The target was a MarR family transcriptional regulator from Actinomycetes.

Target sequence: MDTDERRLTTKEAAAAAGMTPGGWRSMVSRGSGPLPDGRYDERTPWWYESTVQRFKASRRSRGRPRKAE

Starting antibody Fv, numbered sequentially along each chain: VH: QVQLVQSGAEVKKPGSSVKVSCKASGGSFSSSHISWVRQAPGQGLEWMGRIDPNYGIANYAQKFQGRVTITADKSTSTAYMELSSLRSEDTAVYYCARLEFDSSSSNYYIAYWGQGTLVTVSS VL: DIQMTQSPSSVSASVGDRVTITCRASQGISNFLAWYQQTPGKAPKLLIYAASSLQSGVPSRFSGSGSGTDFTLTISSLQPEDFATYYCQQSFNAPFTFGPGTKVDIK

A model of the two together, with the target as the first chain:
């Protein structure tokens, strides 16, 4: 059964996380941050809204910025 | 080298819960997702959900939403899957698996699988 | 959810035969498809990712092709150790569903 949770584009995900679209895109292209939950096409990922909200909450609880590992 | 070692087989009664552990060694635990996949006897593979251990972010297939909880403990490099309100249809081998992201192809794939944990639900 | 189908559900073949297995997605998934091999009693093993990329350590007799909705796994010359069930999996949209599997039996 398909989920009906809202799906966020790069622009929407970035805004929800308090980041620029470029910053969000760069983070994802490095294999960092939350991995996409799906795609609209080969180059257009999306994330569940809950994924982005949990990412934002995790960053605040852990402080900023997280070093690469 | 990456290894995923799961907890042992369990026999459960209907209505109870089971929690399967998956200990990772080799490679970075927090740099990859852990997926859970089950396989009922004589049946195919069924994707249940995944967790990003670095952020504690879990997502579930709709079929399991409300019954499954996937967690991770970075300090022990261990992921857990808990399934509640067990029914006989939940009898299966449960696999944890390391979901890899290949940035050059933007693809996910499961390169490393645990040995599987048989959960038998019977009255 | 994206539904994955596989054909045939089973096949019997002789050592040395070319075996072709197909996988079809209910919507376009570009090349976001992986193939797994599972022998009885064991965990699945990755063969192919990104539709056509051969995983390290997998024999070159295995190849994958396709994009969009139709995908093919080919075993160019079947060996006795290839007796197994083969699954495709899409990684385009969560939940990342598997096909129902194709069982390959050696005659």
């Amino acid at each position: 059964m398909d989920t009906d949770e809202r799906r966020l584009t790069t622009k929407e995900a970035a805004a929800a996380a308090g980041m620029t679209p470029g910053g969000w895109r760069s983070m994802v292209s490095r294999g960092s941050g939350p991995l996409p939950d799906g795609r609209y096409d080969e180059r257009t990922p999306w994330w569940y809204e809950s994924t982005v909200q949990r990412f934002k909450a995790s960053r605040r609880s852990r402080g900023r910025p997280r070093k690469a590992e | 080298q990456v290894q995923l070692v799961q907890s042992g087989a369990e026999v459960k009664k209907p209505g109870s819960s089971v929690k399967v552990s998956c200990k990772a060694s080799g490679g970075s635990f927090s740099s990859s997702h852990i997926s859970w996949v089950r396989q009922a006897p004589g049946q195919g593979l069924e994707w249940m959900g995944r967790i990003d251990p670095n952020y504690g972010i879990a997502n579930y297939a709709q079929k399991f939403q409300g019954r499954v909880t996937i967690t991770a403990d970075k300090s022990t490099s261990t992921a857990y899957m808990e399934l509640s309100s067990l029914r006989s249809e939940d009898t299966a081998v449960y696999y944890c698996a390391r979901l890899e992201f290949d940035s050059s192809s933007s693809n996910y794939y499961i390169a490393y699988w645990g040995q599987g944990t048989l959960v038998t639900v019977s009255s | 959810d994206i539904q994955m189908t596989q054909s045939p559900s089973s096949v019997s073949a002789s050592v040395g035969d070319r075996v072709t297995i197909t996988c079809r997605a209910s919507q376009g998934i570009s090349n976001f498809l992986a193939w797994y091999q599972q022998t009885p009693g064991k965990a699945p093993k990755l063969l192919i990712y990104a539709a056509s990329s051969l995983q390290s350590g997998v024999p070159s007799r295995f190849s994958g092709s396709g994009s969009g909705t139709d995908f093919t796994l080919t075993i160019s010359s079947l060996q006795p150790e290839d007796f197994a069930t083969y699954y495709c999996q899409q990684s385009f949209n969560a939940p990342f569903t598997f096909g129902p599997g194709t069982k390959v039996d050696i005659k």

Every structure and outcome here was predicted by computer, and none was tested experimentally.

Upon the replacement heavy A58T, the complex was predicted to form about as readily. Heavy Ala58, in CDR-H2, had hydrogen-bonded to target Arg54 through its backbone, and threonine also bonded to that arginine. With little apparently gained, the starting design remained the template for further replacements.

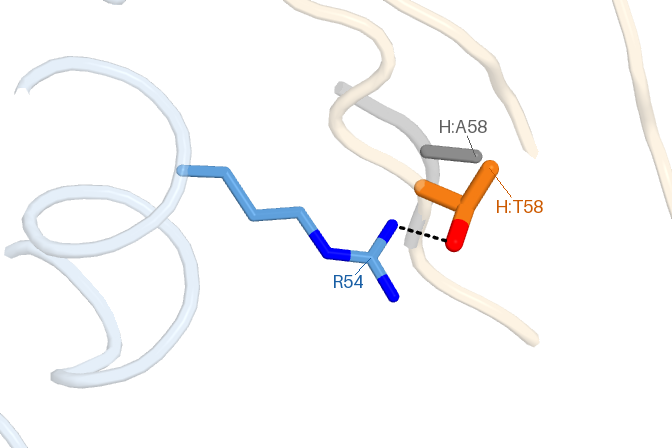
Heavy A58T beside target Arg54, with the old side chain gray, the new one orange and the target blue. Only one of the repeated predictions is pictured each time, with dashes for its possible hydrogen bonds; the text counts only contacts that most of the models share.

Modeling suggested that, upon heavy Y55S and N59R with light A94Y, the binder lost affinity. Heavy Tyr55 had rested against target Gly33, Phe55 and Ser58, heavy Asn59 had grazed the target, and light Ala94 had shared a backbone hydrogen bond with target Asp37. The variant could not be placed reliably, so lost aromatic packing and added bulk were both possible causes. The template stayed.

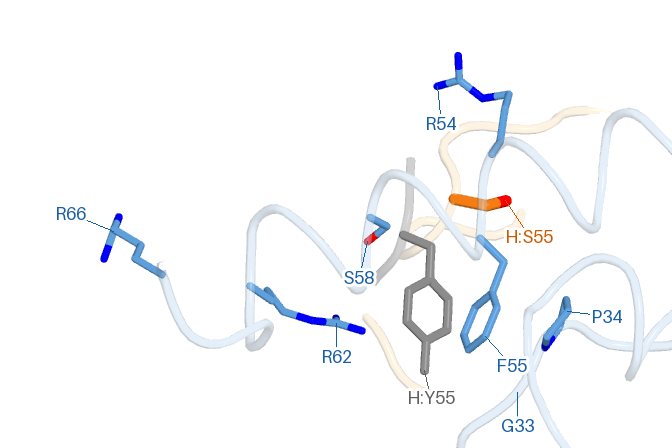
Heavy Y55S near target Gly33, Phe55 and Ser58.

What heavy S106Y and light S30T did to predicted binding was leave it about the same. Heavy 106, in CDR-H3, bonded to target Arg39 through its backbone, which either residue could supply. Light 30 only brushed the target near Glu42, before and after. Neither replacement was kept.

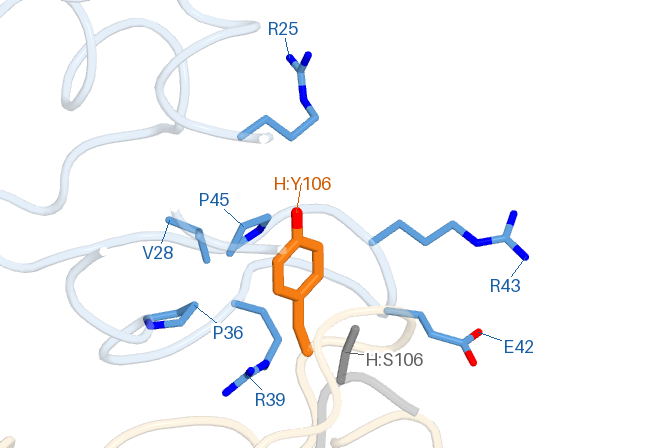
Heavy S106Y near target Pro36, Arg39 and Glu42.

Upon heavy F101K with light F92D and A94N, the modeled complex formed far less readily, and no dependable pose emerged. Heavy Phe101 had lain against target Gly31 and Leu35, and light Phe92 against target Arg39, Tyr40 and Asp41. Trading both rings for charges probably cost nonpolar contact, though asparagine at light 94 might also have disturbed the bond to target Asp37. All were discarded.

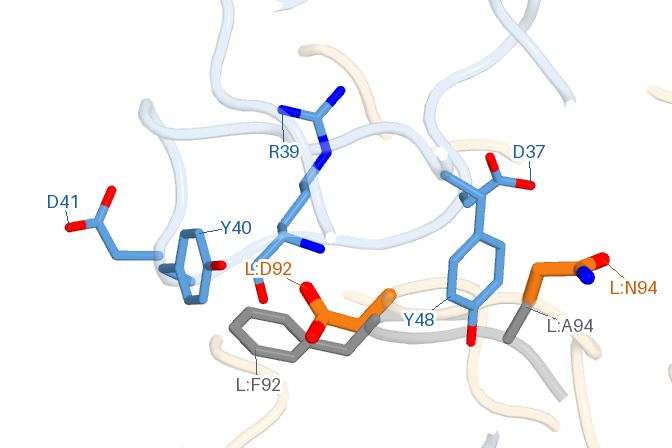
Light F92D and A94N near target Asp37, Arg39, Tyr40 and Asp41.

Modeling suggested that, upon heavy H33V and D52N, the binder gained affinity. Valine, in CDR-H1, met target Leu35 as histidine had, offering the leucine a wholly nonpolar partner, while heavy 52 still made only faint contact. The pose shifted: heavy Arg50 gave up its salt bridge to target Asp37 and settled against Leu35, heavy Ile57 reached target Pro34, and heavy Asn59 bonded to the Leu35 backbone. A closer fit around this loop may have outweighed the contacts lost. The pair entered the template.

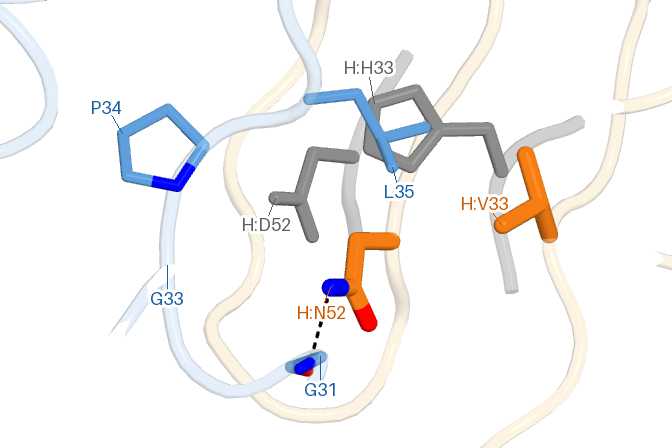
Heavy H33V and D52N near target Gly31, Gly33, Pro34 and Leu35.

What heavy S105R and light N93D did to predicted binding was weaken it greatly, leaving no trustworthy pose. Light Asn93, in CDR-L3, had hydrogen-bonded to target Trp46 and the Arg39 backbone, and aspartate lacks its side-chain hydrogen donor. Heavy Ser105 had just reached target Arg39, so an arginine there risked repulsion. Either could have been responsible, and neither was kept.

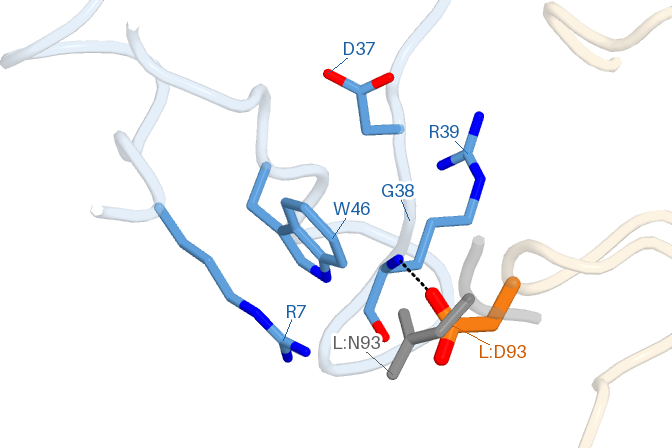
Light N93D near target Asp37, Arg39 and Trp46.

Upon heavy N52A, the complex was expected to form about as readily. Asparagine had only skimmed target Gly31 and Gly33, and alanine only skimmed Leu35. Heavy Tyr55 picked up contacts along that loop without a clear net benefit. The asparagine seemed dispensable here, but the template stayed.

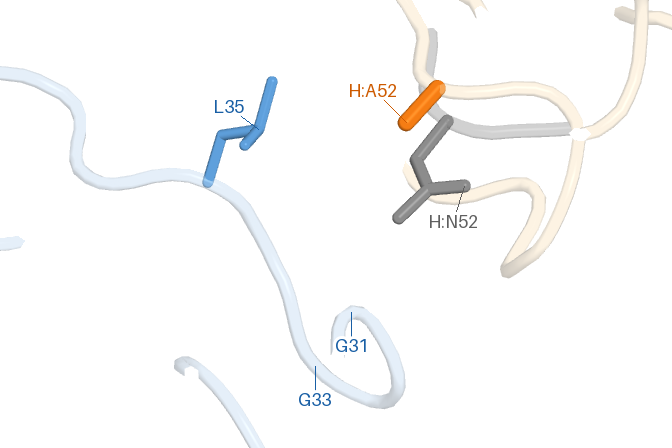
Heavy N52A near target Gly31, Gly33 and Leu35.

Modeling suggested that, upon heavy Y55R with light F32W and F92L, the binder gained affinity. Heavy Arg55 lay against target Ser32 as tyrosine had and also bonded to its backbone, despite the nearby positive charge of target Arg64. Light Trp32 covered target Arg39 and Glu42 as phenylalanine had, with a broader ring. Light Leu92 kept the packing and backbone bond with target Arg39 but no longer met Asp41. Credit could not be divided, and all three joined the template.

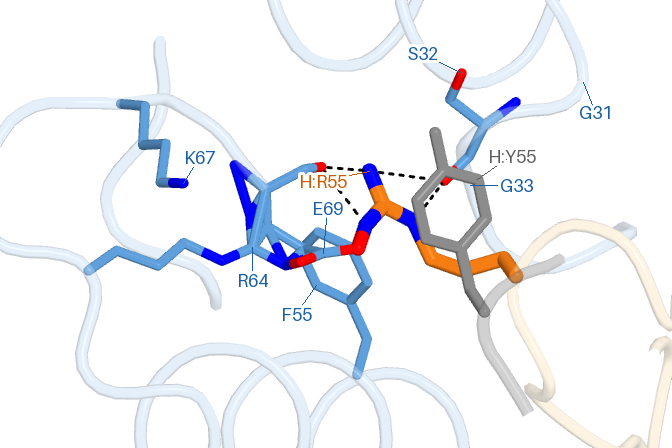
Heavy Y55R near target Gly31, Ser32, Gly33 and Arg64.

What heavy N52D did to predicted binding was strengthen it, and the restored aspartate entered the template. Asparagine had by now been bonding to the target Gly31 backbone and leaning on Leu35, whereas aspartate hardly met the target. The gain seemed indirect: heavy Arg55 left target Ser32, lay against Gly31 and bonded to the backbones of Val28 and Gly33. The negative charge may have helped orient that arginine, which had been absent when aspartate was first removed.

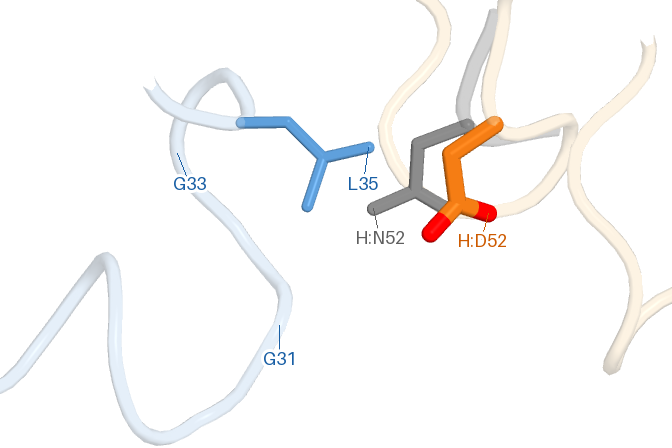
Heavy N52D near target Gly31, Gly33 and Leu35.

Upon heavy Y108I, the complex was predicted to form less readily. This CDR-H3 tyrosine had made only glancing contact with target Leu35, and isoleucine made none that lasted. So small a change hardly explained the loss, although the ring may have supported its own loop. Tyrosine stayed.

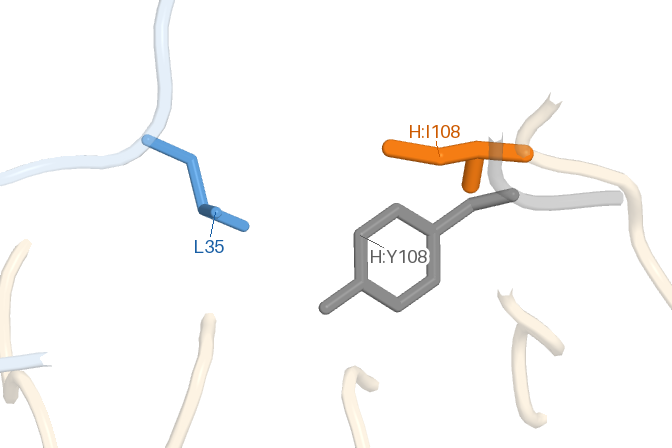
Heavy Y108I near target Leu35.

Modeling suggested that, upon heavy R50A and R55Y, the binder lost much of its affinity, with no credible pose remaining. Heavy Arg50 had packed against target Leu35 and bonded to the Pro36 backbone, neither of which a methyl group was likely to manage. Tyrosine could not be expected to reproduce the bonds of heavy Arg55, but it had served in earlier templates, so suspicion fell more on losing Arg50. Both arginines stayed.

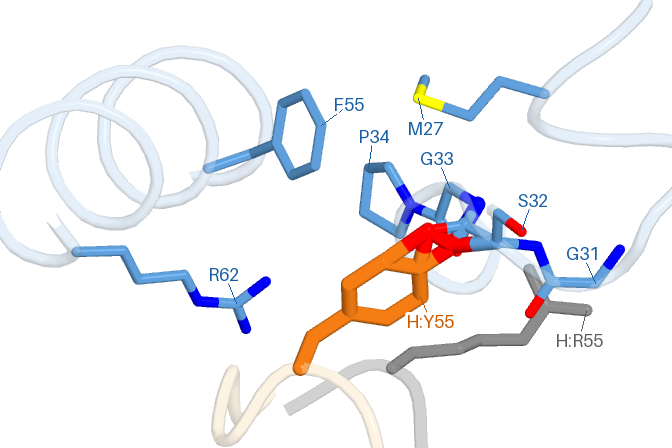
Heavy R55Y near target Gly31, Ser32, Gly33 and Pro34.

What heavy A58V and Y108N with light F96Y did to predicted binding was weaken it sharply, and the pose became uncertain. Heavy Ala58 had bonded to target Arg54, while heavy Tyr108 and light Phe96 had merely brushed target Leu35 and Asp37, respectively. Removing the ring at heavy 108 had already been costly alone, making it a plausible contributor. The template was unchanged.

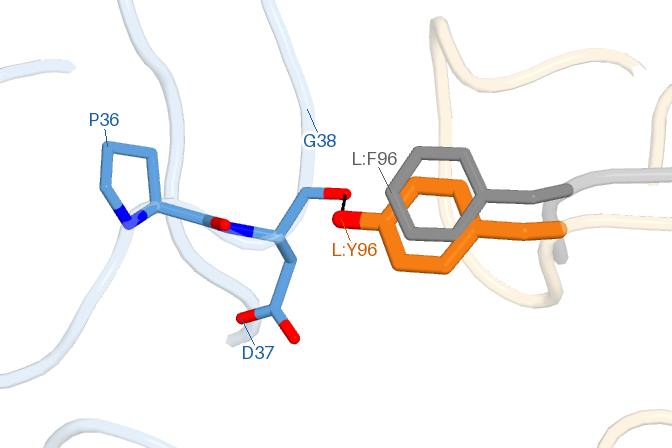
Light F96Y near target Pro36, Asp37 and Gly38.

Upon light F96L, the modeled complex formed less readily. Leucine lost the faint contact with target Asp37, and new packing of heavy Asn59 against target Leu35 did not compensate. The contacts explained little, but this CDR-L3 position commonly lies between the heavy and light domains, where a ring could brace the binding surface. Phenylalanine stayed.

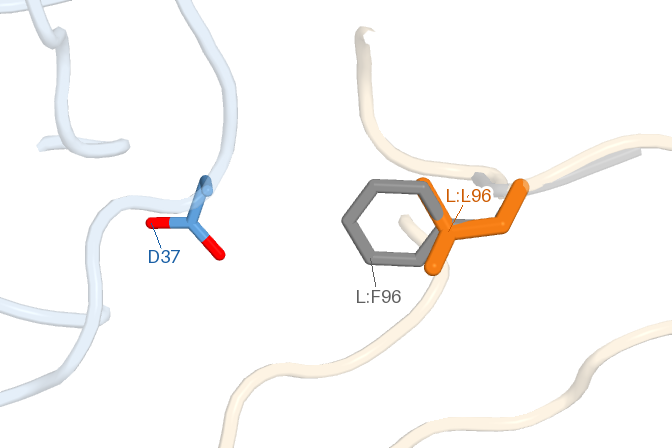
Light F96L near target Asp37.

Modeling suggested that, upon light L92S, P95L and F96N, the binder lost a great deal of affinity and could no longer be positioned with confidence. Light Leu92 had packed and bonded with target Arg39, while light Pro95 and Phe96 had only grazed target Tyr48 and Asp37. Removing a rigid proline and two nonpolar neighbors may have deformed CDR-L3, whose backbone bonded directly to the target. None was kept.

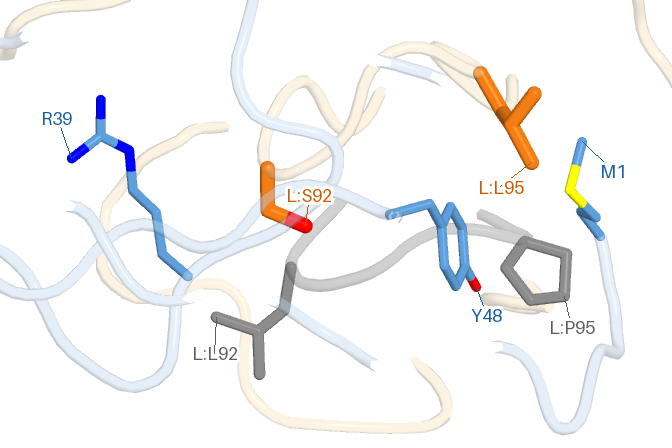
Light L92S and P95L near target Arg39 and Tyr48.

What heavy R55I did to predicted binding was leave it roughly as it was. Isoleucine gave up the hydrogen bonds to target Val28 and Gly33 and instead lay along Ser32, Gly33 and Pro34. Elsewhere, heavy Tyr108 gained packing with target Leu35, while heavy Ile57 and Gln65 lost contact with target Arg54. Nonpolar packing could apparently stand in for the arginine's bonds, but the template kept arginine.

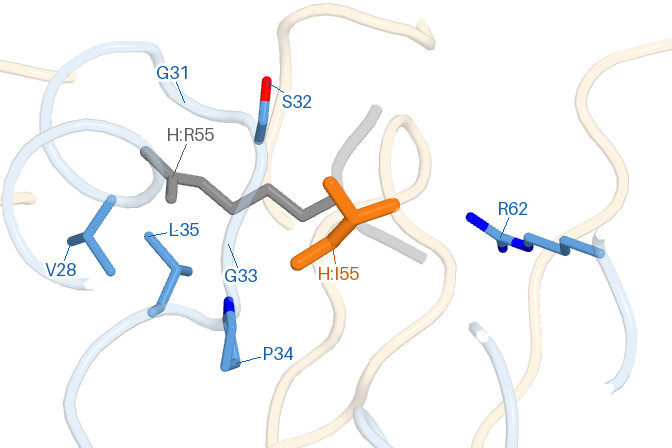
Heavy R55I near target Val28, Ser32, Gly33 and Pro34.

Upon heavy R55S and light A94R, the complex was predicted to form far less readily, with no reliable pose. Serine was probably too short to mimic either arginine or isoleucine at heavy 55. Light Ala94 had fitted against target Asp37 and bonded through its backbone to Asp37 and Tyr48, so a long side chain may have crowded the site despite its complementary charge. Both were dropped.

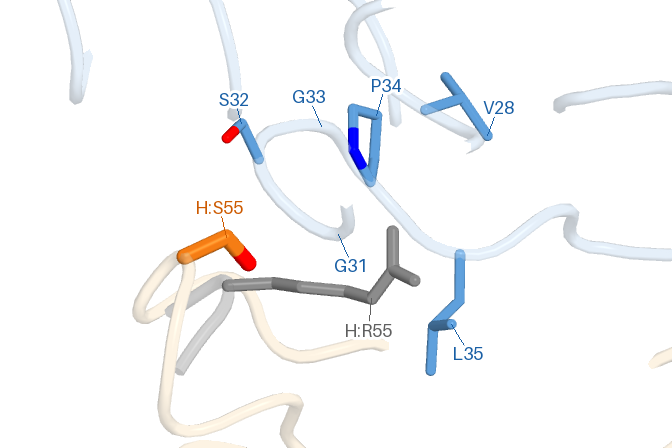
Heavy R55S near target Val28, Gly31, Gly33 and Leu35.

Modeling suggested that, upon heavy I57N, the binder lost much of its affinity. Isoleucine had nestled among target Pro34, Arg54 and Phe55. Asparagine still met Pro34 and Phe55 but not Arg54, the pose shifted, and heavy Arg55 lost its bond to target Val28. A polar amide evidently suited this largely nonpolar patch poorly, and isoleucine stayed.

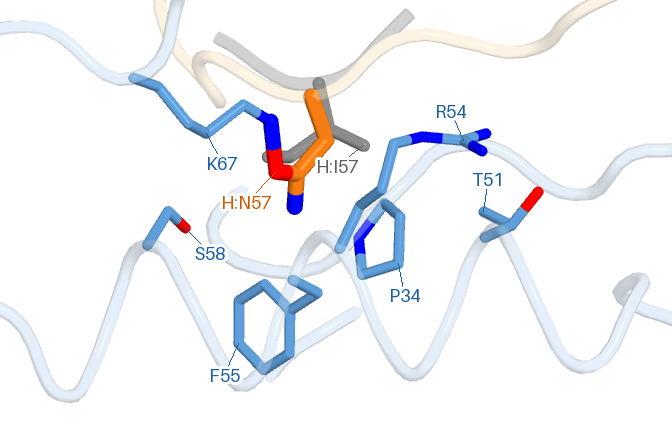
Heavy I57N near target Pro34, Arg54 and Phe55.

The best design was the template left by the N52D step. It differed from the start by heavy H33V and Y55R and light F32W and F92L, and was predicted to bind far better, with a confidently modeled interface.

Final sequence: VH: QVQLVQSGAEVKKPGSSVKVSCKASGGSFSSSVISWVRQAPGQGLEWMGRIDPNRGIANYAQKFQGRVTITADKSTSTAYMELSSLRSEDTAVYYCARLEFDSSSSNYYIAYWGQGTLVTVSS VL: DIQMTQSPSSVSASVGDRVTITCRASQGISNWLAWYQQTPGKAPKLLIYAASSLQSGVPSRFSGSGSGTDFTLTISSLQPEDFATYYCQQSLNAPFTFGPGTKVDIK

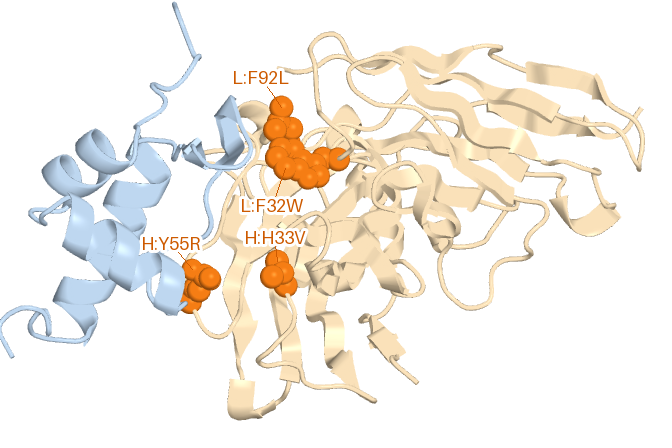
The final complex, with the target pale blue, the binder pale orange and the side chains that differ from the start as orange spheres.

The predictions favored a heavy chain that wrapped the target loop around Pro34 and Leu35. That meant nonpolar Ile57 between target Pro34 and Phe55, Val33 against target Leu35, and Arg50 and Asn59 bonding to the loop's backbone. Heavy 55 accepted either arginine for hydrogen bonds or isoleucine for packing, and with arginine present, aspartate was preferred to asparagine at heavy 52.

On the light chain, the predictions favored Trp32 and Leu92 against target Arg39, although these were adopted only as part of a group. They also retained Asn93 beside target Trp46 and a small Ala94, whose backbone bonded to target Asp37 and Tyr48.

The clearest things to avoid, on these predictions, were a polar residue at heavy 57 and loss of the rings at heavy 108 and light 96, little as those rings touched the target. Shortening heavy 50, cutting heavy 55 to serine, charging light 92 or 93 and enlarging light 94 also looked risky, but each was tried only alongside other replacements.